# Minibinder changes against an Acidobacteriota PAS domain-containing protein

Target, a PAS domain-containing protein from an Acidobacteriota bacterium: MADPLPTKDEAIARLEAFQVRLDEAKKLGRAAYDQLFDAAPAGVALHEIDARGRVTRVNARELEILGRRLDELIGKPVWQFSVMKEASERAVEKKLAGGGLRPFVRTLARADEAAITAAFVERYLRNARDEIVGIRTTFMPITGT

Starting binder: SMEDFEGMSKEELEELVEELKELVQEIVEELGLEDSKSLESLMIEFDSNSQYIIDNGEDASEALDYMKAFVRAVIKIIEKELN

The predicted pose of the binder on its target:
């Protein structure tokens, strides 16, 4: 039997811990950050979006989950990959305007498979002037219970 | 009209969310789609997010718009799976 998917709360806890690890790696330098982003343990999916909500970076786990190639995600609005596209777009717009980040659940559209529900935890990407320039997102699939 | 919904209380919005969930589930069962993973996933998302949106929206219109987005997504999945 494959390992069961985590509950929402279990996934959020793991994603919060991993976001802290990414923050710590960033303080050490770009190489440490890039290594952790690309080789995330426990299969954590990651992407970054810019201030217009377009995907600028994705790790291999996210590509596996979505069943898509990198060139299908880079440069695209991130809400294109949600089933509830309109709700996703509005949420992204509010967050990029500084509305705050909270863990959430989203149903992801996959290329050739049934949609899947995941828990999400995010952090703002900020420039040297403390302005929001994007969002870093971690997610993993969850069970309905 | 939009004004018909502007005065809805949080309790009324919560009741509407539950009624909508029940209606969608009934339709899914009538259409023989109770085993659809995509519809199951969407129901989990809606259930997980609806209370937060009711609690934190500026007014009832945010929750109502969210419910409309949910209904449109349900219809899209149903149409795809019945073809």
């Amino acid at each position: 039997m494959a390992d069961p998917l985590p509950t929402k709360d279990e996934a959020i806890a793991r994603l919060e811990a991993f976001q802290v690890r990414l923050d710590e790696a960033k303080k050490l330098g770009r190489a440490a950050y890039d290594q952790l982003f690309d080789a995330a343990p426990a299969g954590v999916a990651l992407h970054e979006i810019d201030a217009r909500g377009r995907v600028t970076r994705v790790n291999a786990r996210e590509l596996e989950i979505l069943g898509r190639r990198l060139d299908e995600l880079i440069g695209k609005p991130v809400w294109q990959f949600s089933v509830m596209k309109e709700a996703s777009e509005r949420a992204v717009e509010k967050k990029l305007a500084g509305g705050g980040l909270r863990p959430f659940v989203r149903t992801l559209a996959r290329a050739d498979e049934a949609a899947i529900t995941a828990a999400f935890v995010e952090r703002y990407l900020r420039n040297a002037r403390d302005e929001i320039v994007g969002i870093r997102t971690t997610f993993m699939p969850i069970t309905g219970t | 009209s939009m004004e018909d919904f502007e005065g809805m209380s949080k309790e009324e919005l919560e009741e509407l969310v539950e009624e909508l969930k029940e209606l969608v589930q009934e339709i899914v069962e009538e259409l023989g789609l109770e085993d659809s993973k995509s519809l199951e996933s969407l129901m989990i998302e809606f259930d997980s997010n609806s209370q937060y949106i009711i609690d934190n929206g500026e007014d009832a219109s945010e929750a109502l718009d969210y419910m409309k987005a949910f209904v449109r997504a349900v219809i899209k999945i149903i149409e795809k799976e019945l073809n």

All structures and outcomes here come from prediction, not measurement, and real binding may differ.

## L42A

Against the starting design, L42A is predicted to give a poorer binder. In the binder's helix 3, L42 rests on the target's M84. With alanine there, the complex has no reliable modelled arrangement, which suggests that this hydrophobic contact needs more than a methyl group.

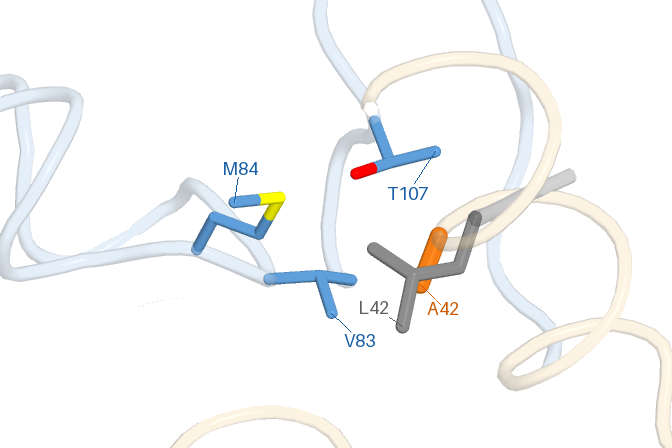
L42A near the target's V83, M84 and T107, with the old side chain gray, the new one orange and target residues blue. These views use one predicted model apiece and draw its polar contacts as dashes; the text goes by what most predictions agree on, which may be fewer bonds.

## S41P and Y52D

S41P with Y52D leaves predicted binding about as it is. Proline gives up serine's side-chain hydrogen bonds to the target's A115 and T117, but keeps the backbone bonds to T107 and T117 and sits against A115. D52 only grazes the target's R102, where tyrosine packed, while the binder's N56 moves against that arginine. Gains and losses may cancel, and neither change is kept.

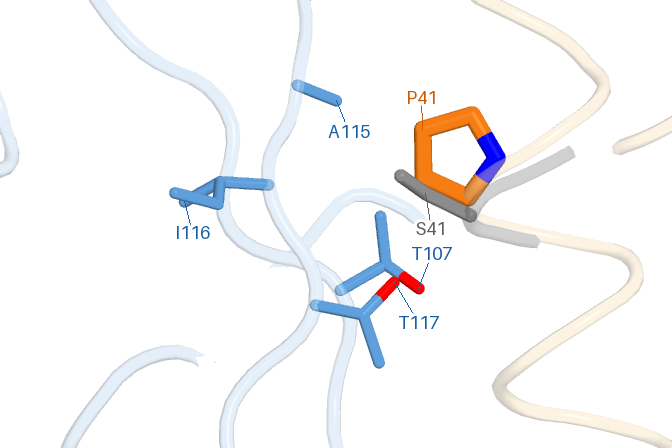
S41P with the target's T107, A115, I116 and T117.

## A69S

For A69S, the predicted call is much better. Alanine in helix 4 hardly reaches the target's M84, E86 and A87. Serine adds a hydroxyl that hydrogen-bonds to E86 and the backbone of A87, and the binder's F70 and A73 settle against the target's M84 and V83. A small polar group seems to seat this helix more closely. This candidate becomes the incumbent, the best design so far.

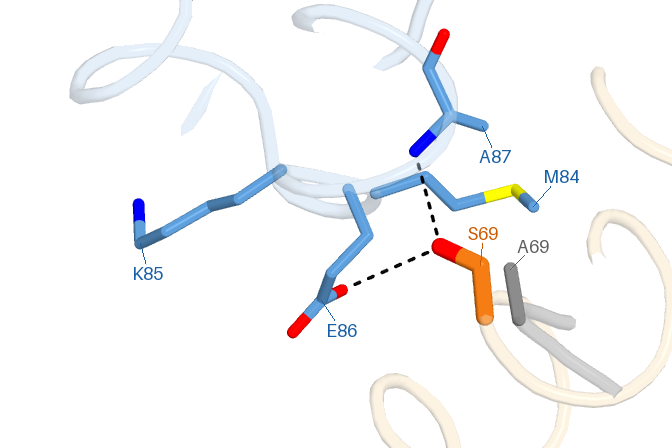
A69S with the target's M84, K85, E86 and A87.

## I44L and D65Y

After I44L and D65Y, the binder is expected to gain affinity over the incumbent. Leucine in helix 3 keeps isoleucine's contacts with the target's T117 and G144 and also reaches the hydrophobic I142. In helix 4, aspartate only brushed the target's R90, whereas tyrosine lays its ring against E86 and R90. The binder's E62 gains a salt bridge to R90, while S41 loses its side-chain bond to T117. Either change could explain the gain, and both carry forward.

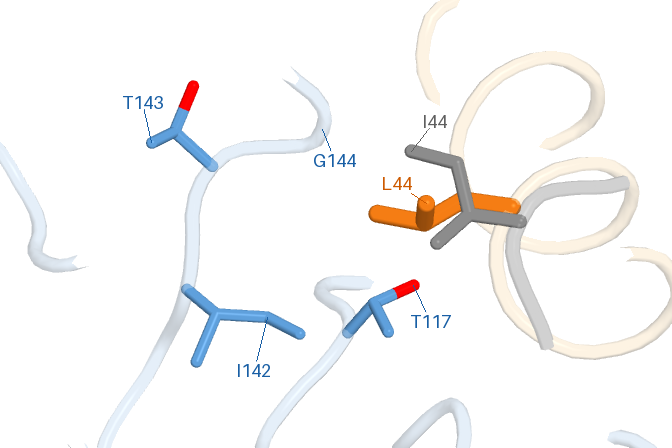
I44L with the target's T117, I142, T143 and G144.

## E45L and N49D

In short, the prediction for E45L with N49D is much worse. The binder's E45 forms a salt bridge with the target's R106 and hydrogen-bonds to both the side chain and backbone of T107, none of which a leucine side chain can do. N49 bonds to the backbone of the target's V105, and aspartate lacks its amide donor. No dependable pose emerges, and either loss could be responsible.

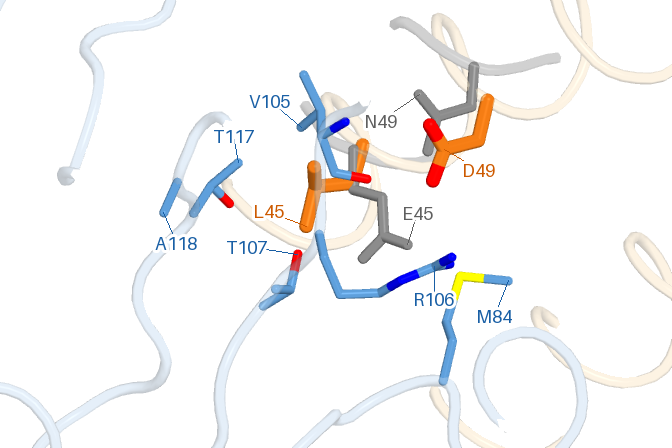
E45L and N49D overlaid on the incumbent's pose, near the target's M84, V105, R106 and T107.

## Y66F

Compared with the incumbent, Y66F is predicted to make a weaker binder. Phenylalanine removes only the hydroxyl from this helix 4 ring and lies against the target's M84 and A87 just as tyrosine does. The contacts do not explain the loss.

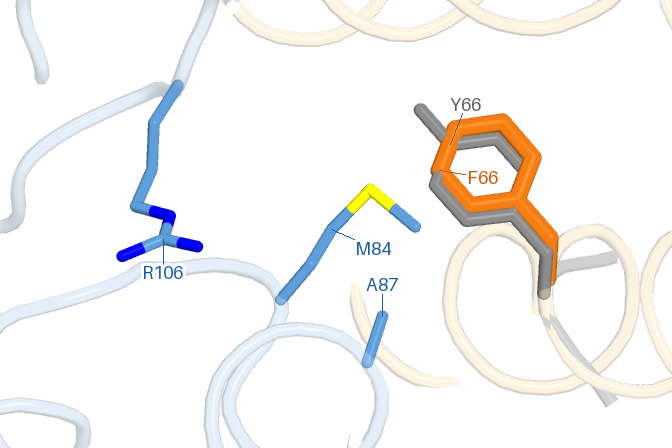
Y66F with the target's M84, A87 and R106.

## S38N and N49Q

S38N with N49Q greatly strengthens modelled binding. Both helix 3 residues keep their hydrogen bonds to the target's backbone, at A115 and V105 respectively. N38 now also touches the target's A114, and the longer Q49 lies across F104 and V105. Nearby, the binder's K37 and S41 gain packing on A114 and A115. The amides appear to add contact surface without sacrificing hydrogen bonds, and the pair carries forward into the new incumbent.

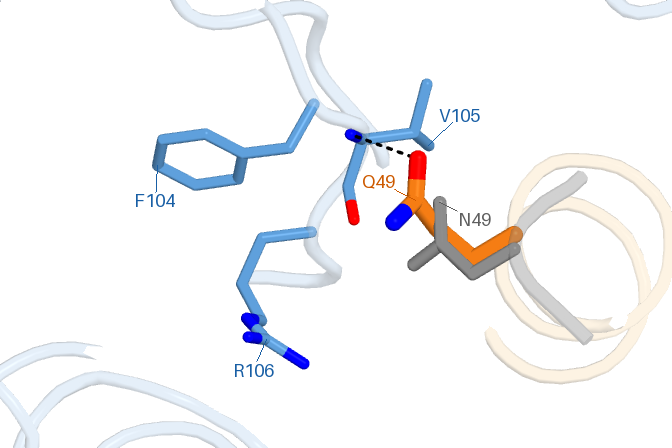
N49Q with the target's F104, V105 and R106.

## Q49N and K80R

The predicted call on Q49N with K80R is much worse. Asparagine still bonds to the backbone of the target's V105 but no longer packs against F104 and V105. The binder's R72 also loses its salt bridge to the target's E86. Position 80, in helix 4, makes no lasting contact as either residue, so the shorter side chain at 49 is the likelier cause.

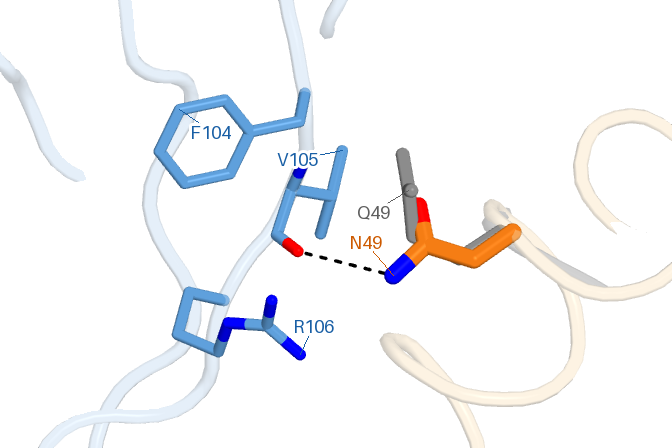
Q49N with the target's F104, V105 and R106.

## E45F and I77M

With E45F and I77M, the binder is expected to lose much of its affinity. A phenyl ring cannot replace glutamate's polar bonds to the target's R106 and T107, and the binder finds no convincing placement. I77 in helix 4 only skims the target's V83, so position 45 is the stronger suspect.

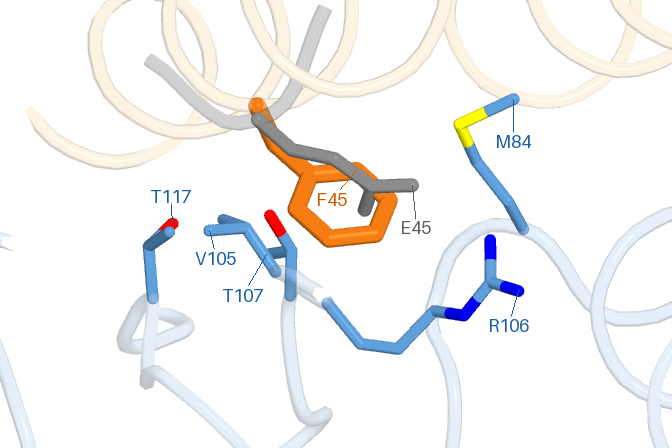
E45F overlaid on the incumbent's pose, near the target's M84, V105, R106 and T107.

## L44K

In a word, the prediction for L44K is worse. Lysine still lies against the target's T117 and G144 but loses I142, and the binder's S48 drops its backbone bond to the target's K8. A charged tip probably suits this spot less well than leucine's branched hydrocarbon.

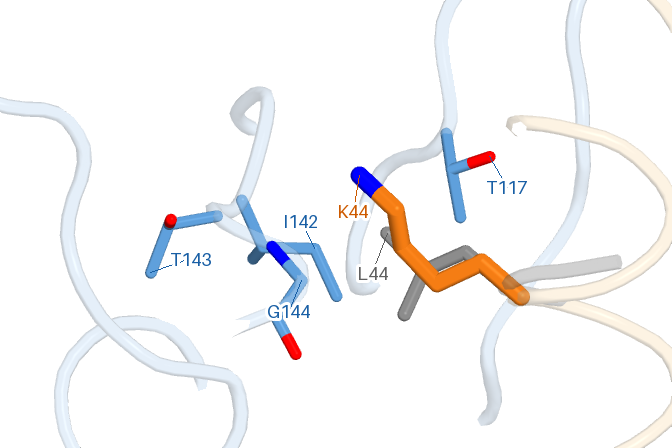
L44K with the target's T117, I142, T143 and G144.

## N56Q and K80R

Against the incumbent, N56Q with K80R is predicted to leave the binder about unchanged. Position 56 in helix 3 has no persistent target contact as either amide. R80 now forms a salt bridge with the target's E113, while the binder's E45 loses its packing on M84. The new bridge brings no evident net benefit, and neither change is kept. Since K80R is tolerated here, Q49N looks more responsible for the earlier loss.

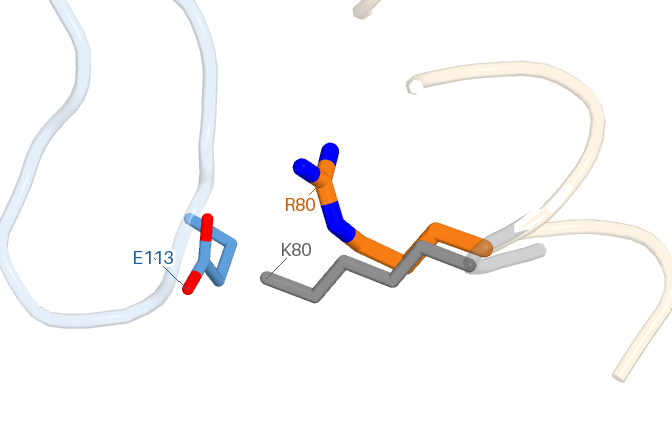
K80R with the target's E113.

## S41I and E45D

S41I with E45D sharply weakens predicted binding. Isoleucine touches the target's A115 but loses all of serine's hydrogen bonds, including those from the backbone to T107 and T117. Aspartate keeps the salt bridge to the target's R106 and the bond to T107's backbone, but loses the bond to its side chain and the packing on M84, V105 and R106. The binder's K37 and N38 also lose their contacts. A bulkier residue at 41 and a shorter one at 45 may together unseat helix 3.

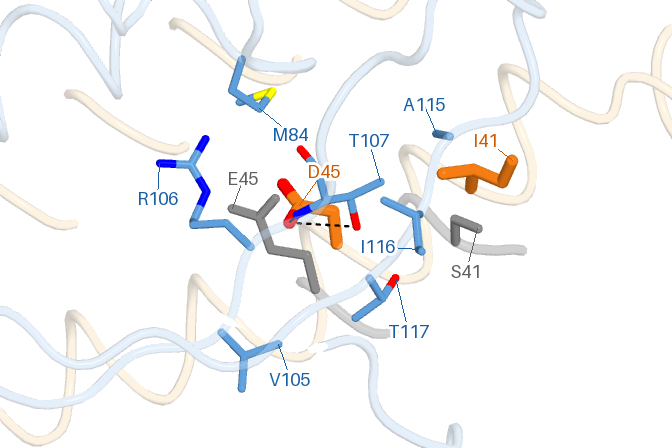
E45D and S41I with the target's M84, R106, T107, A115 and T117.

## N38S and E45K

For N38S with E45K, the predicted call is much worse, with no trustworthy pose. Position 38 returns to serine, which earlier bonded to the target's A115 without packing on A114. Lysine at 45 puts a positive charge where glutamate paired with the target's R106. Repulsion is a plausible cause, though the reversion may contribute.

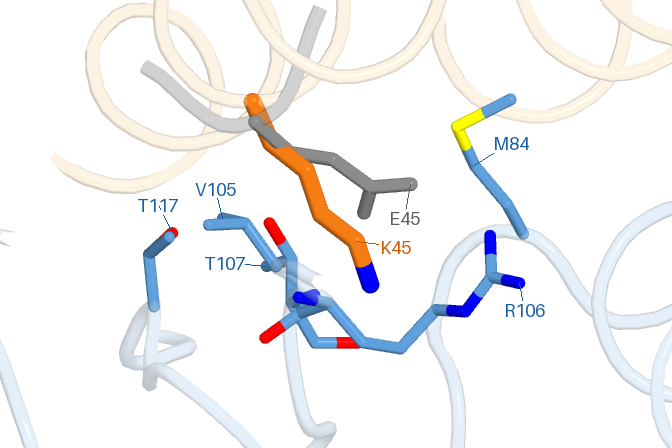
E45K overlaid on the incumbent's pose, near the target's M84, V105, R106 and T107.

## E45W and R72G

After E45W and R72G, a large loss of affinity is expected, and the binder has no settled position. Both changes remove a salt bridge, from the binder's E45 to the target's R106 and from R72 to the target's E86. Tryptophan may also crowd the strand, while glycine tends to destabilize a helix.

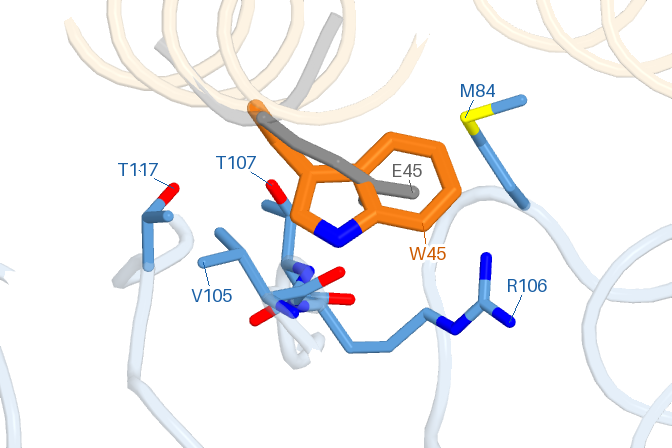
E45W overlaid on the incumbent's pose, near the target's M84, V105, R106 and T107.

## K37F and S69T

Summed up, K37F with S69T is predicted to be worse. Lysine in helix 3 touches the target's A114, whereas phenylalanine makes no stable contact. Threonine packs against the target's M84 and A87 but lacks serine's hydrogen bonds to E86 and A87. The binder's R72 and A73 also lose their contacts. Threonine's extra methyl may disturb a close fit, although its effect is not separated from that of K37F.

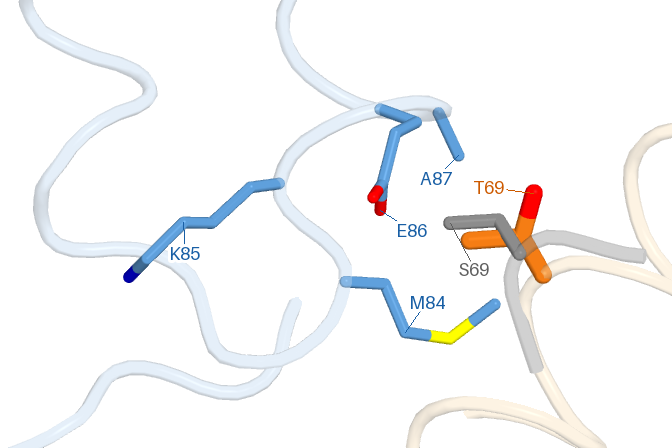
S69T with the target's M84, K85, E86 and A87.

## E45K and Y52W

Relative to the incumbent, E45K with Y52W is predicted to give a far poorer binder, with no reliable pose. Tryptophan enlarges the ring that rests on the target's R102, and lysine again reverses the charge facing R106. E45K is common to two such losses with different partners, which points toward the charge reversal.

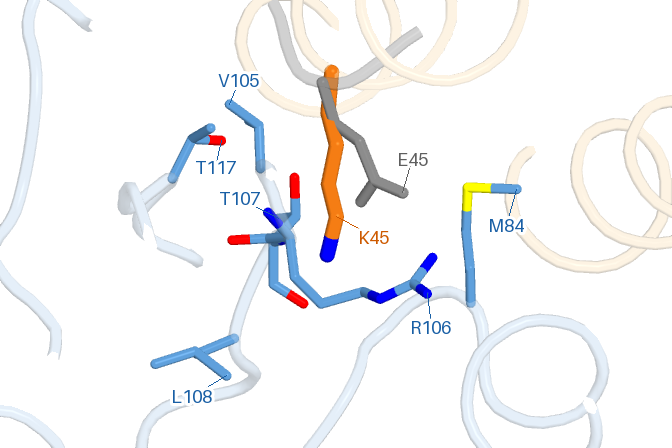
E45K overlaid on the incumbent's pose, near the target's M84, V105, R106 and T107.

## L42K and F70V

L42K with F70V greatly weakens modelled binding and leaves the pose uncertain. The binder's L42 covers the target's V83 and M84, and F70 meets M84 from helix 4. Lysine brings charge to this hydrophobic patch, and valine shortens the reach toward it. Either could matter, and the result agrees with L42A in favoring leucine at 42.

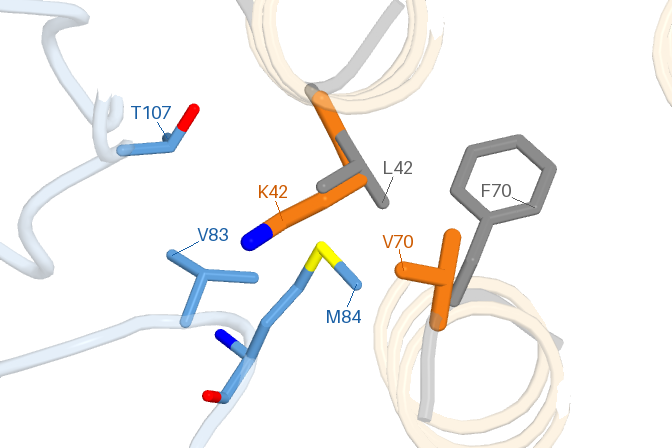
L42K and F70V overlaid on the incumbent's pose, near the target's V83, M84 and T107.

## The final design

The best design carries S38N, I44L, N49Q, D65Y and A69S. It is predicted to bind far better than the start, with a confidently modelled interface.

Final binder: SMEDFEGMSKEELEELVEELKELVQEIVEELGLEDSKNLESLMLEFDSQSQYIIDNGEDASEALYYMKSFVRAVIKIIEKELN

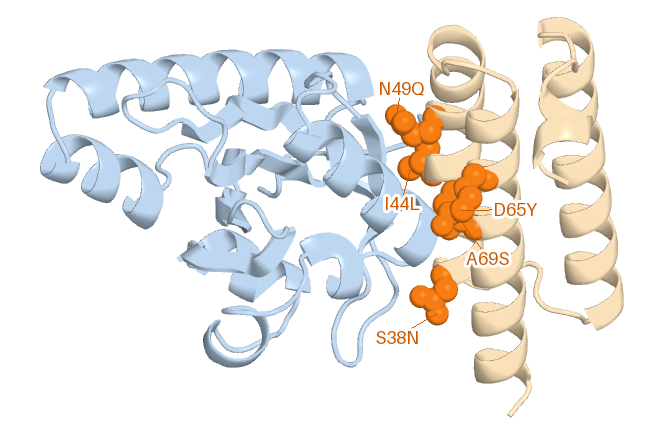
The final complex, with the target pale blue, the binder pale orange and side chains that differ from the start as orange spheres.

## What this target wants

Along the binder's helix 3, the predictions favor glutamate at 45, pairing with the target's R106 and hydrogen-bonding to T107. Every candidate that replaces it fares much worse, though each also carries a second change. They favor glutamine at 49 and, less certainly, asparagine at 38, both combining packing with a bond to the target's backbone. Serine at 41 sits close against the target, and leucines at 42 and 44 cover the target's V83, M84 and I142.

On helix 4, they favor serine at 69 for hydrogen bonds to the target's E86 and A87, tyrosines at 65 and 66, and phenylalanine at 70 against M84. The binder's E62 and R72 supply complementary charges for the target's R90, K94 and E86.

The predictions argue against replacing E45, shrinking L42, shortening Q49, removing the hydroxyl of Y66 or putting lysine at either leucine position. Paired changes also suggest avoiding β-branched side chains at 41 and 69.